# Engineering an antibody Fv against a PTS EIIB type-3 protein

The target is a PTS EIIB type-3 domain-containing protein from an Erysipelotrichaceae bacterium.

Target sequence: MKKIGLFCVGGLTTTLLVNKMKKIANEQGYPLDISAYPTIEMDVKGKNCDLIILGPQAASSLKDVERKYPNKKVMVCDMLAFSQIDAKKILEAAKALLES

Starting Fv, with VH and VL each numbered sequentially: VH: QVQLQQSGTELVMPGASVKMSCKASGYTITKYFMHWVKQRPGQGLEWIGSIFASFDFISHNEKFKGKATLTVDESSSTAYMQLSSLTSEDSAVYFCSRGELFEDYFDYWGQGTSVTVSS VL: DIVLTQSPAILSVSPGERVSFSCRASQNVYQILHWYQQRTNESPRLIIKYANQLASGIPSRFSGSGSGTDFTLSINSVESEDIADYYCQQTLRFPLTFGGGTKLELK

Structure prediction before any mutation:
């Protein structure tokens, strides 16, 4: 089972988003281990991820994260999808990157 | 103007169930978190669970899983909490409270519903 | 679960005094910690959000500080209307948790 880490500010809304992504993934027959973390936990939690998703507020960290984890897949979450809790759009982008 | 109006005092027998309401006005109930909080007499605040109806999201404190059932009726703009298998430990004031998307704090609170489980 | 420990349980003060309330988290909650006031027979009311931001309509004599695991709520000159119970709350992770509360009373 692939591990996805969503790194952003944390809190209630991020948990809601992750739960929705997991539900959609299960309904598609593509189960994923998805967790949300505060961005400051990147050094500890990022090492256990197959894919790292940066929240829009952390987009400027993309190159530093790619440098820290050169063998991991890293993406920035689309800002509009994040603000609208469009879990399906975020999940499809993540799946596409995992399959590349 | 945002208001949360809770149902009145409940006096109930052990083993029974009670369903209390929290009527929301001044906003669209399905687009905000609704939180439920327990406070026993002379005690602190304890989070029971949260619901976000438009995203089919429900989260419970593990202590209350199976005890509390959270629902929202959009047409009446009312959130409900049902407590089952009541014991004296369930005697408390129960609050509903609202949370905005992307704002984690509880910004508006209902006046509370007092539940007394007779011995 | 993230445990919030408030101390002391009771603060006794005279009007005009400065007071501080302590909240300690069992895990790093960054600044995702909020403070509520509850007067006798009333619902809780938000006073500080995100450790140090004053909520709308709250008097400027209230302030908050801290991050990580150690947080402080302060009232720089207590007024009689401030007599209440005060609770900290973390909303970083479910389950959401409150501290045990600190009662502010008049001498």
């Amino acid at each position: 089972m692939k591990k996805i880490g969503l790194f952003c500010v944390g809190g209630l809304t991020t948990t809601l988003l992750v739960n929705k992504m997991k539900k959609i993934a299960n309904e598609q027959g593509y189960p994923l281990d998805i967790s949300a973390y505060p961005t400051i936990e990147m050094d500890v939690k990022g090492k256990n991820c197959d894919l790292i998703i940066l929240g829009p507020q952390a987009a400027s960290s993309l190159k530093d994260v790619e440098r820290k984890y050169p063998n991991k897949k890293v993406m920035v979450c689309d800002m509009l999808a994040f603000s609208q809790i469009d879990a399906k759009k975020i999940l499809e982008a993540a799946k596409a990157l995992l399959e590349s | 103007q945002v208001q949360l109006q809770q149902s009145g005092t409940e006096l109930v027998m052990p083993g029974a169930s009670v369903k209390m309401s929290c009527k929301a006005s001044g906003y669209t109930i399905t687009k905000y978190f609704m939180h439920w909080v327990k406070q026993r007499p002379g005690q602190g605040l304890e989070w029971i669970g949260s619901i976000f109806a438009s995203f089919d999201f429900i989260s419970h404190n593990e202590k209350f899983k199976g005890k509390a059932t959270l629902t929202v009726d959009e047409s009446s703009s009312t959130a409900y909490m049902q407590l089952s298998s009541l014991t004296s430990e369930d005697s408390a004031v129960y609050f509903c409270s609202r949370g905005e998307l992307f704002e984690d704090y509880f910004d508006y609170w209902g006046q509370g519903t007092s539940v007394t489980v007779s011995s | 679960d993230i445990v919030l420990t408030q101390s002391p349980a009771i603060l006794s003060v005279s009007p005009g005094e400065r007071v501080s309330f302590s909240c300690r988290a069992s895990q790093n909650v960054y600044q995702i910690l909020h403070w509520y006031q509850q007067r006798t027979n009333e619902s809780p009311r938000l006073i500080i959000k995100y450790a140090n931001q004053l909520a709308s309509g709250i008097p400027s004599r209230f302030s908050g500080s801290g991050s990580g695991t150690d947080f402080t709520l302060s009232i720089n000159s207590v007024e009689s209307e401030d007599i209440a119970d005060y609770y900290c709350q973390q909303t970083l992770r479910f389950p959401l948790t409150f501290g045990g509360g600190t009662k502010l009373e008049l001498k």

All structures here are computed, and every effect on binding is a prediction drawn from them rather than a measurement.

## The VH loops near target Thr13

The first candidate, VH F33Y in CDR-H1, performs about as well as the starting design in silico. VH Phe33 rests against target Leu12 and Leu16. Tyrosine preserves this packing and adds hydrogen bonds to the backbone and side chain of target Thr13, while VL Tyr30 stops packing against target Glu41. The new bonds may only repay the cost of removing water from the hydroxyl group. The starting design remains the baseline.

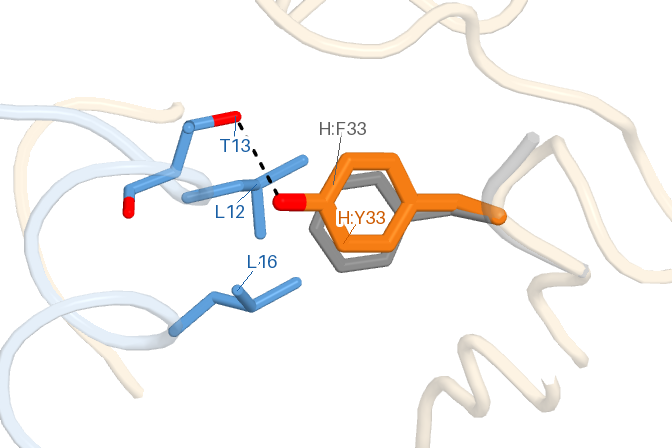
VH F33Y is shown with the old side chain in gray, the new one in orange, and target Leu12, Thr13 and Leu16 in blue. Each close-up shows one of several predicted models, with close polar atoms joined by dashes; the text goes by what most predictions agree on, which may be fewer bonds.

VH F102N, in CDR-H3, also comes out level with the baseline and is not adopted. The phenylalanine lies against target Thr13, Phe82, Ser83 and Ile85. Asparagine packs only against Ser83, but hydrogen-bonds to that residue's backbone and keeps the bond from its own backbone to Thr13. Elsewhere, VH Phe57 reaches target Thr15, and VH Asp104 loses its packing against target Leu12. The gains appear to offset the lost aromatic surface.

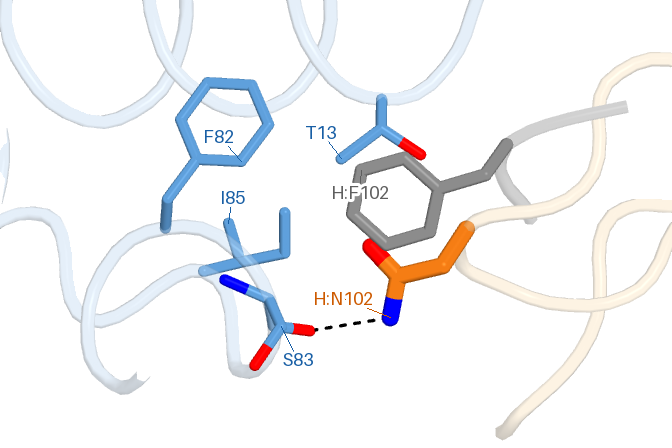
VH F102N is shown with target Thr13, Phe82, Ser83 and Ile85.

## Around the target's glycine loop and Leu12

With VL L92V in CDR-L3, predicted performance is essentially unchanged, and the baseline stands. Leucine only grazes target Gly11 and Pro38, and the shorter valine grazes Gly11 alone. Trimming so loosely engaged a side chain probably removes little of value.

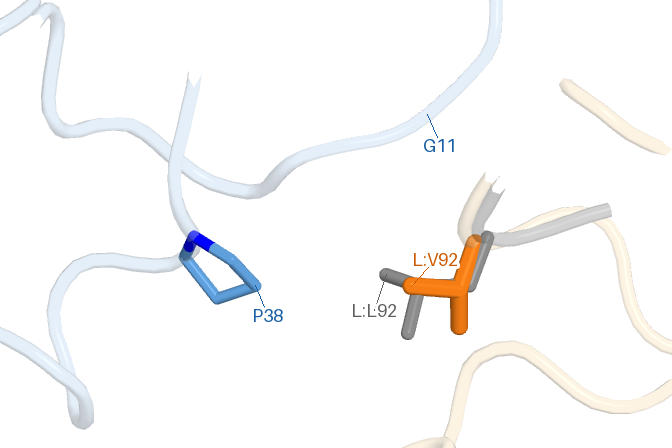
VL L92V is shown with target Gly11 and Pro38.

The CDR-H3 substitution VH D104Y underperforms by a wide margin in silico and is discarded. VH Asp104 packs against target Leu12 and hydrogen-bonds to its backbone, where a loop gives way to a helix. The first turn of a helix exposes backbone NH groups, which suit a carboxylate. Tyrosine is bulky and uncharged, so it may fit poorly, but the modelled complex is too uncertain to reveal its contacts.

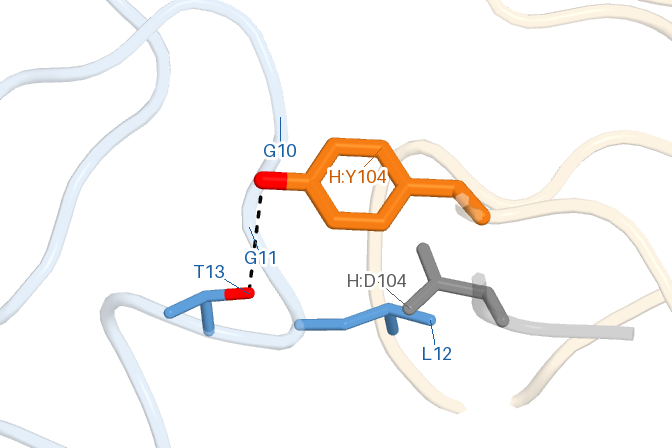
VH D104Y is shown with target Gly10, Gly11, Leu12 and Thr13.

The CDR-L1 substitution VL I32Q outperforms the baseline in silico. Isoleucine makes only glancing contact with target Val9, whereas glutamine extends, still lightly, along Val9, Gly10 and Gly11. Glycines leave the backbone accessible, so a flexible amide may be a better neighbor than a branched hydrocarbon, although such faint contacts cannot establish the cause. This candidate becomes the baseline.

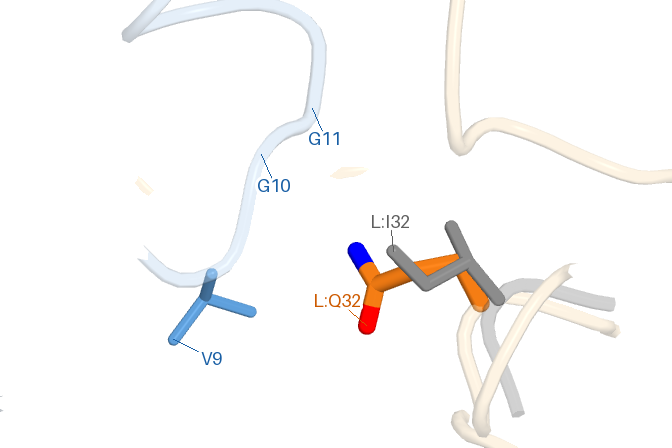
VL I32Q is shown with target Val9, Gly10 and Gly11.

VH G99N, at the start of CDR-H3, underperforms the new baseline, so glycine stays. VH Gly99 has no consistent contact with the target. Asparagine brushes target Leu12 and Thr13, and the binder shifts position. VH Phe52 gains target Ile85, while VH Phe102 trades its packing against target Ser83 for Thr14 and forms a backbone-to-backbone hydrogen bond with Gly10. Both VL Tyr30 and VL Leu92 lose their packing against target Pro38. Glycine may be useful here because it leaves room for the target to seat against both chains.

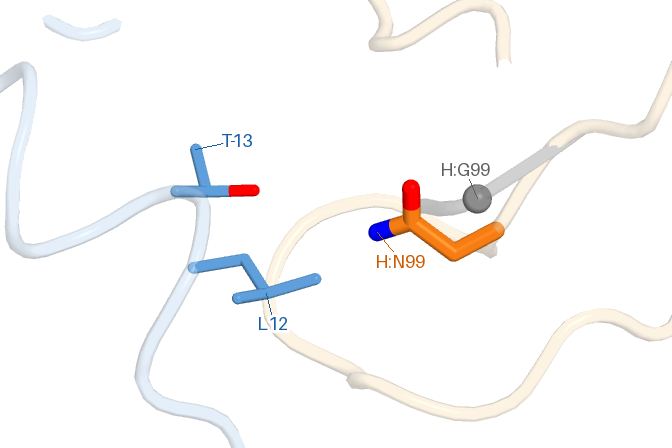
VH G99N is shown with target Leu12 and Thr13, with the old binder superimposed on the new pose.

Next, VH D104E roughly matches the baseline in silico. Like aspartate, glutamate packs against target Gly11 and Leu12 and bonds to the Leu12 backbone. Its longer reach adds hydrogen bonds to the backbone and side chain of target Thr13, but VL Leu92 no longer packs against target Pro38. Either carboxylate seems to suit this site, and with no net gain the aspartate is retained.

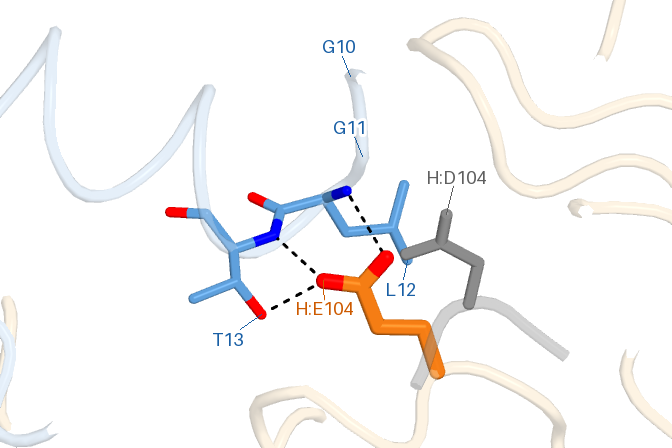
VH D104E is shown with target Gly10, Gly11, Leu12 and Thr13.

## Charged and nonpolar contacts of the CDR3 loops

The candidate VL R93Y, in CDR-L3, is on a par with the baseline and is not carried forward. VL Arg93 forms a salt bridge with target Glu41. Tyrosine replaces this with a hydrogen bond and packs against both Glu41 and Pro38. Further off, VH Phe57 gains target Leu12 and VL Phe94 gains target Gly11. In exchange, target Leu12 loses its backbone bond to VH Asp104 and its packing with VL Leu96, and VL Tyr30 comes away from target Pro38. The result suggests that a neutral hydrogen-bond donor can stand in for the charge.

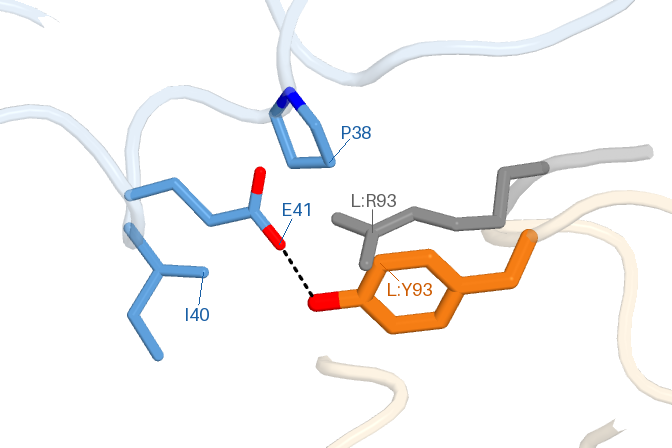
VL R93Y is shown with target Pro38, Ile40 and Glu41, with the old binder superimposed on the new pose.

In silico, VH D104M greatly underperforms the baseline and is dropped. Methionine cannot reproduce the carboxylate's hydrogen bonding to the target Leu12 backbone, and the prediction yields no reliable placement of the binder. Because aspartate and glutamate are tolerated while both a rigid tyrosine and a flexible methionine fare badly, acidic character probably matters more here than size alone.

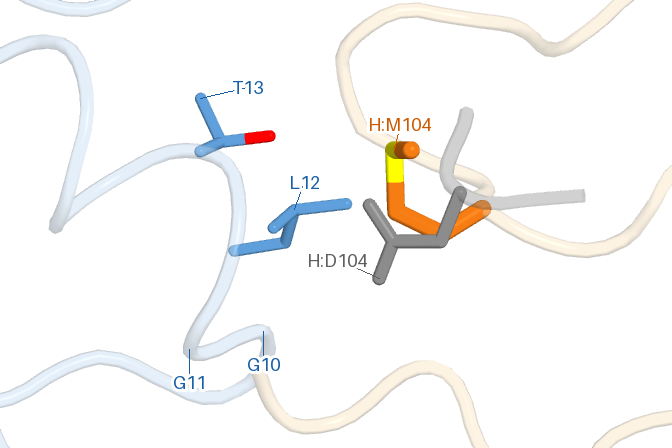
VH D104M is shown with target Gly10, Gly11, Leu12 and Thr13.

In the same loop, VH L101F also underperforms heavily, and leucine is kept. VH Leu101 sits against target Thr13 and Ile85. Phenylalanine keeps Ile85 but leaves Thr13 for Phe82 and Ser83, and the complex rearranges. VH Phe33 and Phe52 pick up target Thr13, and Phe52 also reaches Ile85. However, VH Phe102 loses its backbone bond to target Thr13 and its packing against Ser83, and VL Tyr30 loses target Pro38. The larger ring seems to compete for surface that its neighbor already covers.

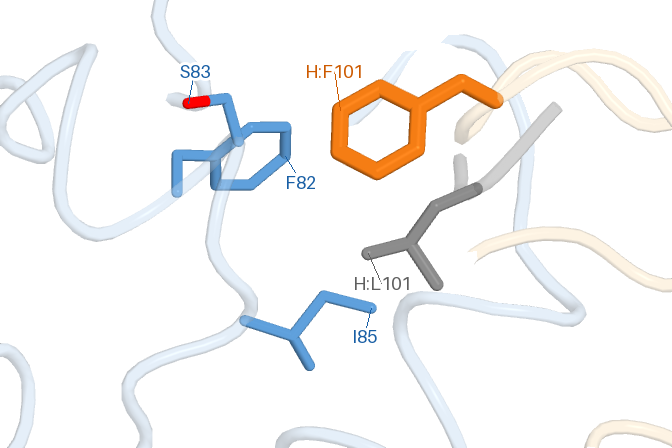
VH L101F is shown with target Phe82, Ser83 and Ile85, with the old binder superimposed on the new pose.

Back in CDR-L3, VL R93L underperforms in silico and is set aside. The salt bridge to target Glu41 disappears, and leucine finds no lasting contact in its place. Taken with the tolerated tyrosine, this suggests that the position needs a side chain long and polar enough to engage the glutamate.

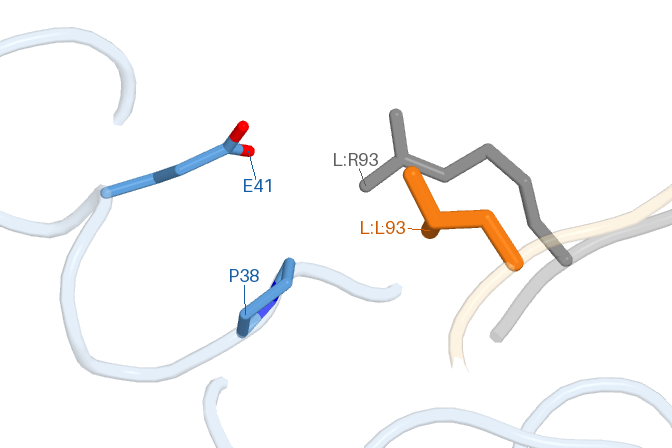
VL R93L is shown with target Pro38 and Glu41.

## The VL loops at target Pro38 and Ile40

With VL Y30T in CDR-L1, the design outperforms the baseline in silico. At this stage VL Tyr30 lies against target Pro38 and Ile40, and threonine keeps only Ile40. VH Phe57 gains packing against target Leu12, while VH Asp104 loses its hydrogen bond to that residue's backbone, so this bond alone is unlikely to explain the earlier preference for an acid. A smaller side chain may let the Fv settle more favorably, but the contacts do not clearly account for the gain. VL Thr30 joins Gln32 in the baseline.

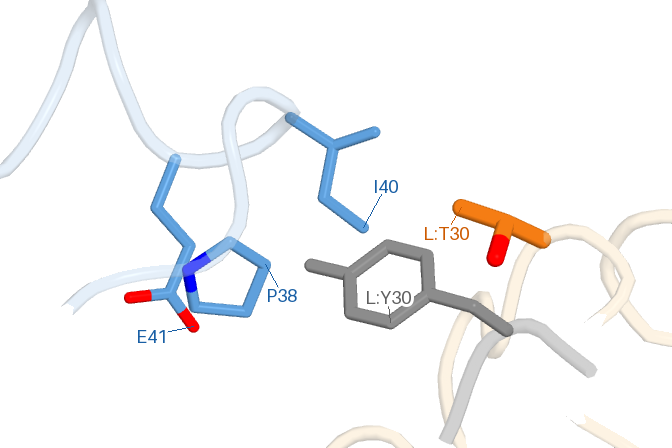
VL Y30T is shown with target Pro38, Ile40 and Glu41.

Against that baseline, VL L92Y underperforms severely and is rejected. VL Leu92 now packs against target Pro38, and tyrosine keeps this contact while adding Ile40. The contacts therefore do not explain the loss. Since valine was tolerated on the starting design, one possibility is that the site accepts modest aliphatic groups but takes a large ring only with strain.

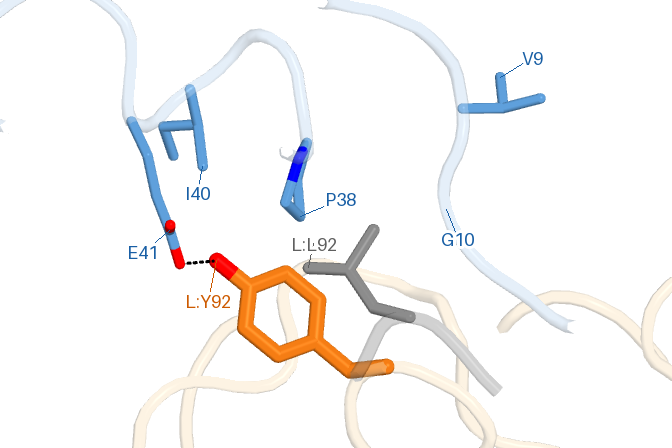
VL L92Y is shown with target Val9, Gly10, Pro38, Ile40 and Glu41.

## Along the target helix from Leu12 to Lys20

The CDR-H2 candidate VH F55Q underperforms in silico, leaving the baseline unchanged. VH Phe55 spans target Leu16, Lys20 and Ile85. Glutamine still meets Leu16 and Ile85 but hydrogen-bonds to Lys20 instead of packing against it. A bond to a lysine that water can readily solvate is probably a poor exchange for an aromatic ring over this largely nonpolar patch.

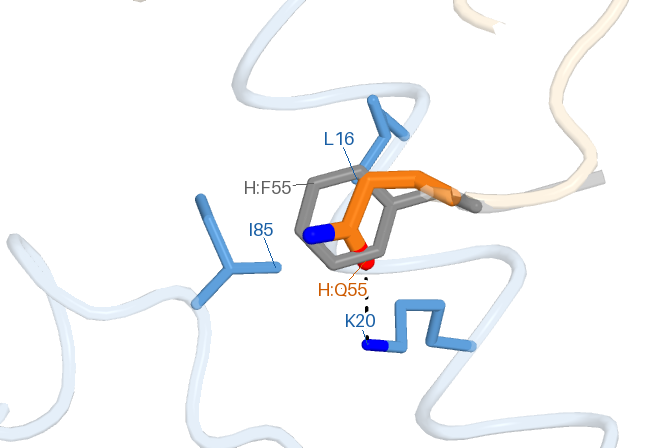
VH F55Q is shown with target Leu16, Lys20 and Ile85.

The CDR-L3 candidate VL L96A outperforms the baseline in silico and is adopted. By now VL Leu96 only skims target Leu12. Alanine makes no regular contact with the target, and VL Phe94 loses its packing against target Thr15. No new contact explains the improvement, though removing bulk may relieve crowding where VH and VL meet near target Leu12.

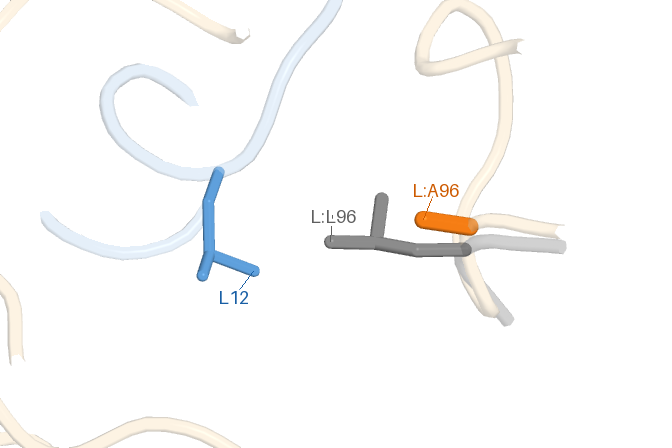
VL L96A is shown with target Leu12.

## The interface as a whole

The best design carries VL Y30T/I32Q/L96A with an unchanged VH, and it far outperforms the starting Fv in silico.

Final sequence: VH: QVQLQQSGTELVMPGASVKMSCKASGYTITKYFMHWVKQRPGQGLEWIGSIFASFDFISHNEKFKGKATLTVDESSSTAYMQLSSLTSEDSAVYFCSRGELFEDYFDYWGQGTSVTVSS VL: DIVLTQSPAILSVSPGERVSFSCRASQNVTQQLHWYQQRTNESPRLIIKYANQLASGIPSRFSGSGSGTDFTLSINSVESEDIADYYCQQTLRFPATFGGGTKLELK

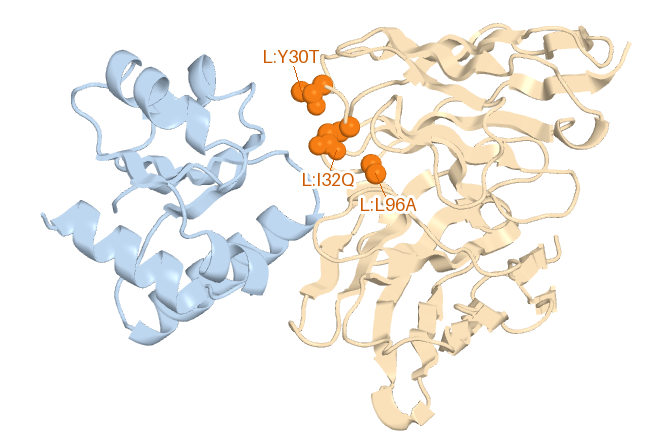
The whole final complex is shown with the target in pale blue, the binder in pale orange and the side chains of VL Y30T/I32Q/L96A as orange spheres.

The final interface is modelled with confidence, and the predictions favor an aromatic surface over the target helix. VH Phe33, VH Phe57, the framework residue VH Trp47 and VL Phe94 surround target Leu12, while VH Phe33, Phe52, Phe55 and Phe57 cover target Leu16. VH position 33 accepts tyrosine, and position 55 prefers its ring to an amide. In CDR-H3, the favored pattern is glycine at 99, leucine at 101, a backbone bond from 102 to target Thr13, and an acid at 104, even though Asp104 is not among the final design's main contacts.

In VL, the predictions favor small residues at 30 and 96, and glutamine at 32, which in the final model hydrogen-bonds to the backbone of target Val9. VL Asn28, Thr30 and Leu92 gather around target Ile40. VL position 92 suits a modest aliphatic side chain, and position 93 a charged or hydrogen-bonding partner for target Glu41.

The predictions argue against extra bulk at VH 99, VH 101 and VL 92, and against hydrophobic replacements at VH 104 and VL 93. Added hydrogen bonds do not reliably improve predicted binding to this target. The gains come instead from smaller or more polar VL side chains beside an intact VH surface.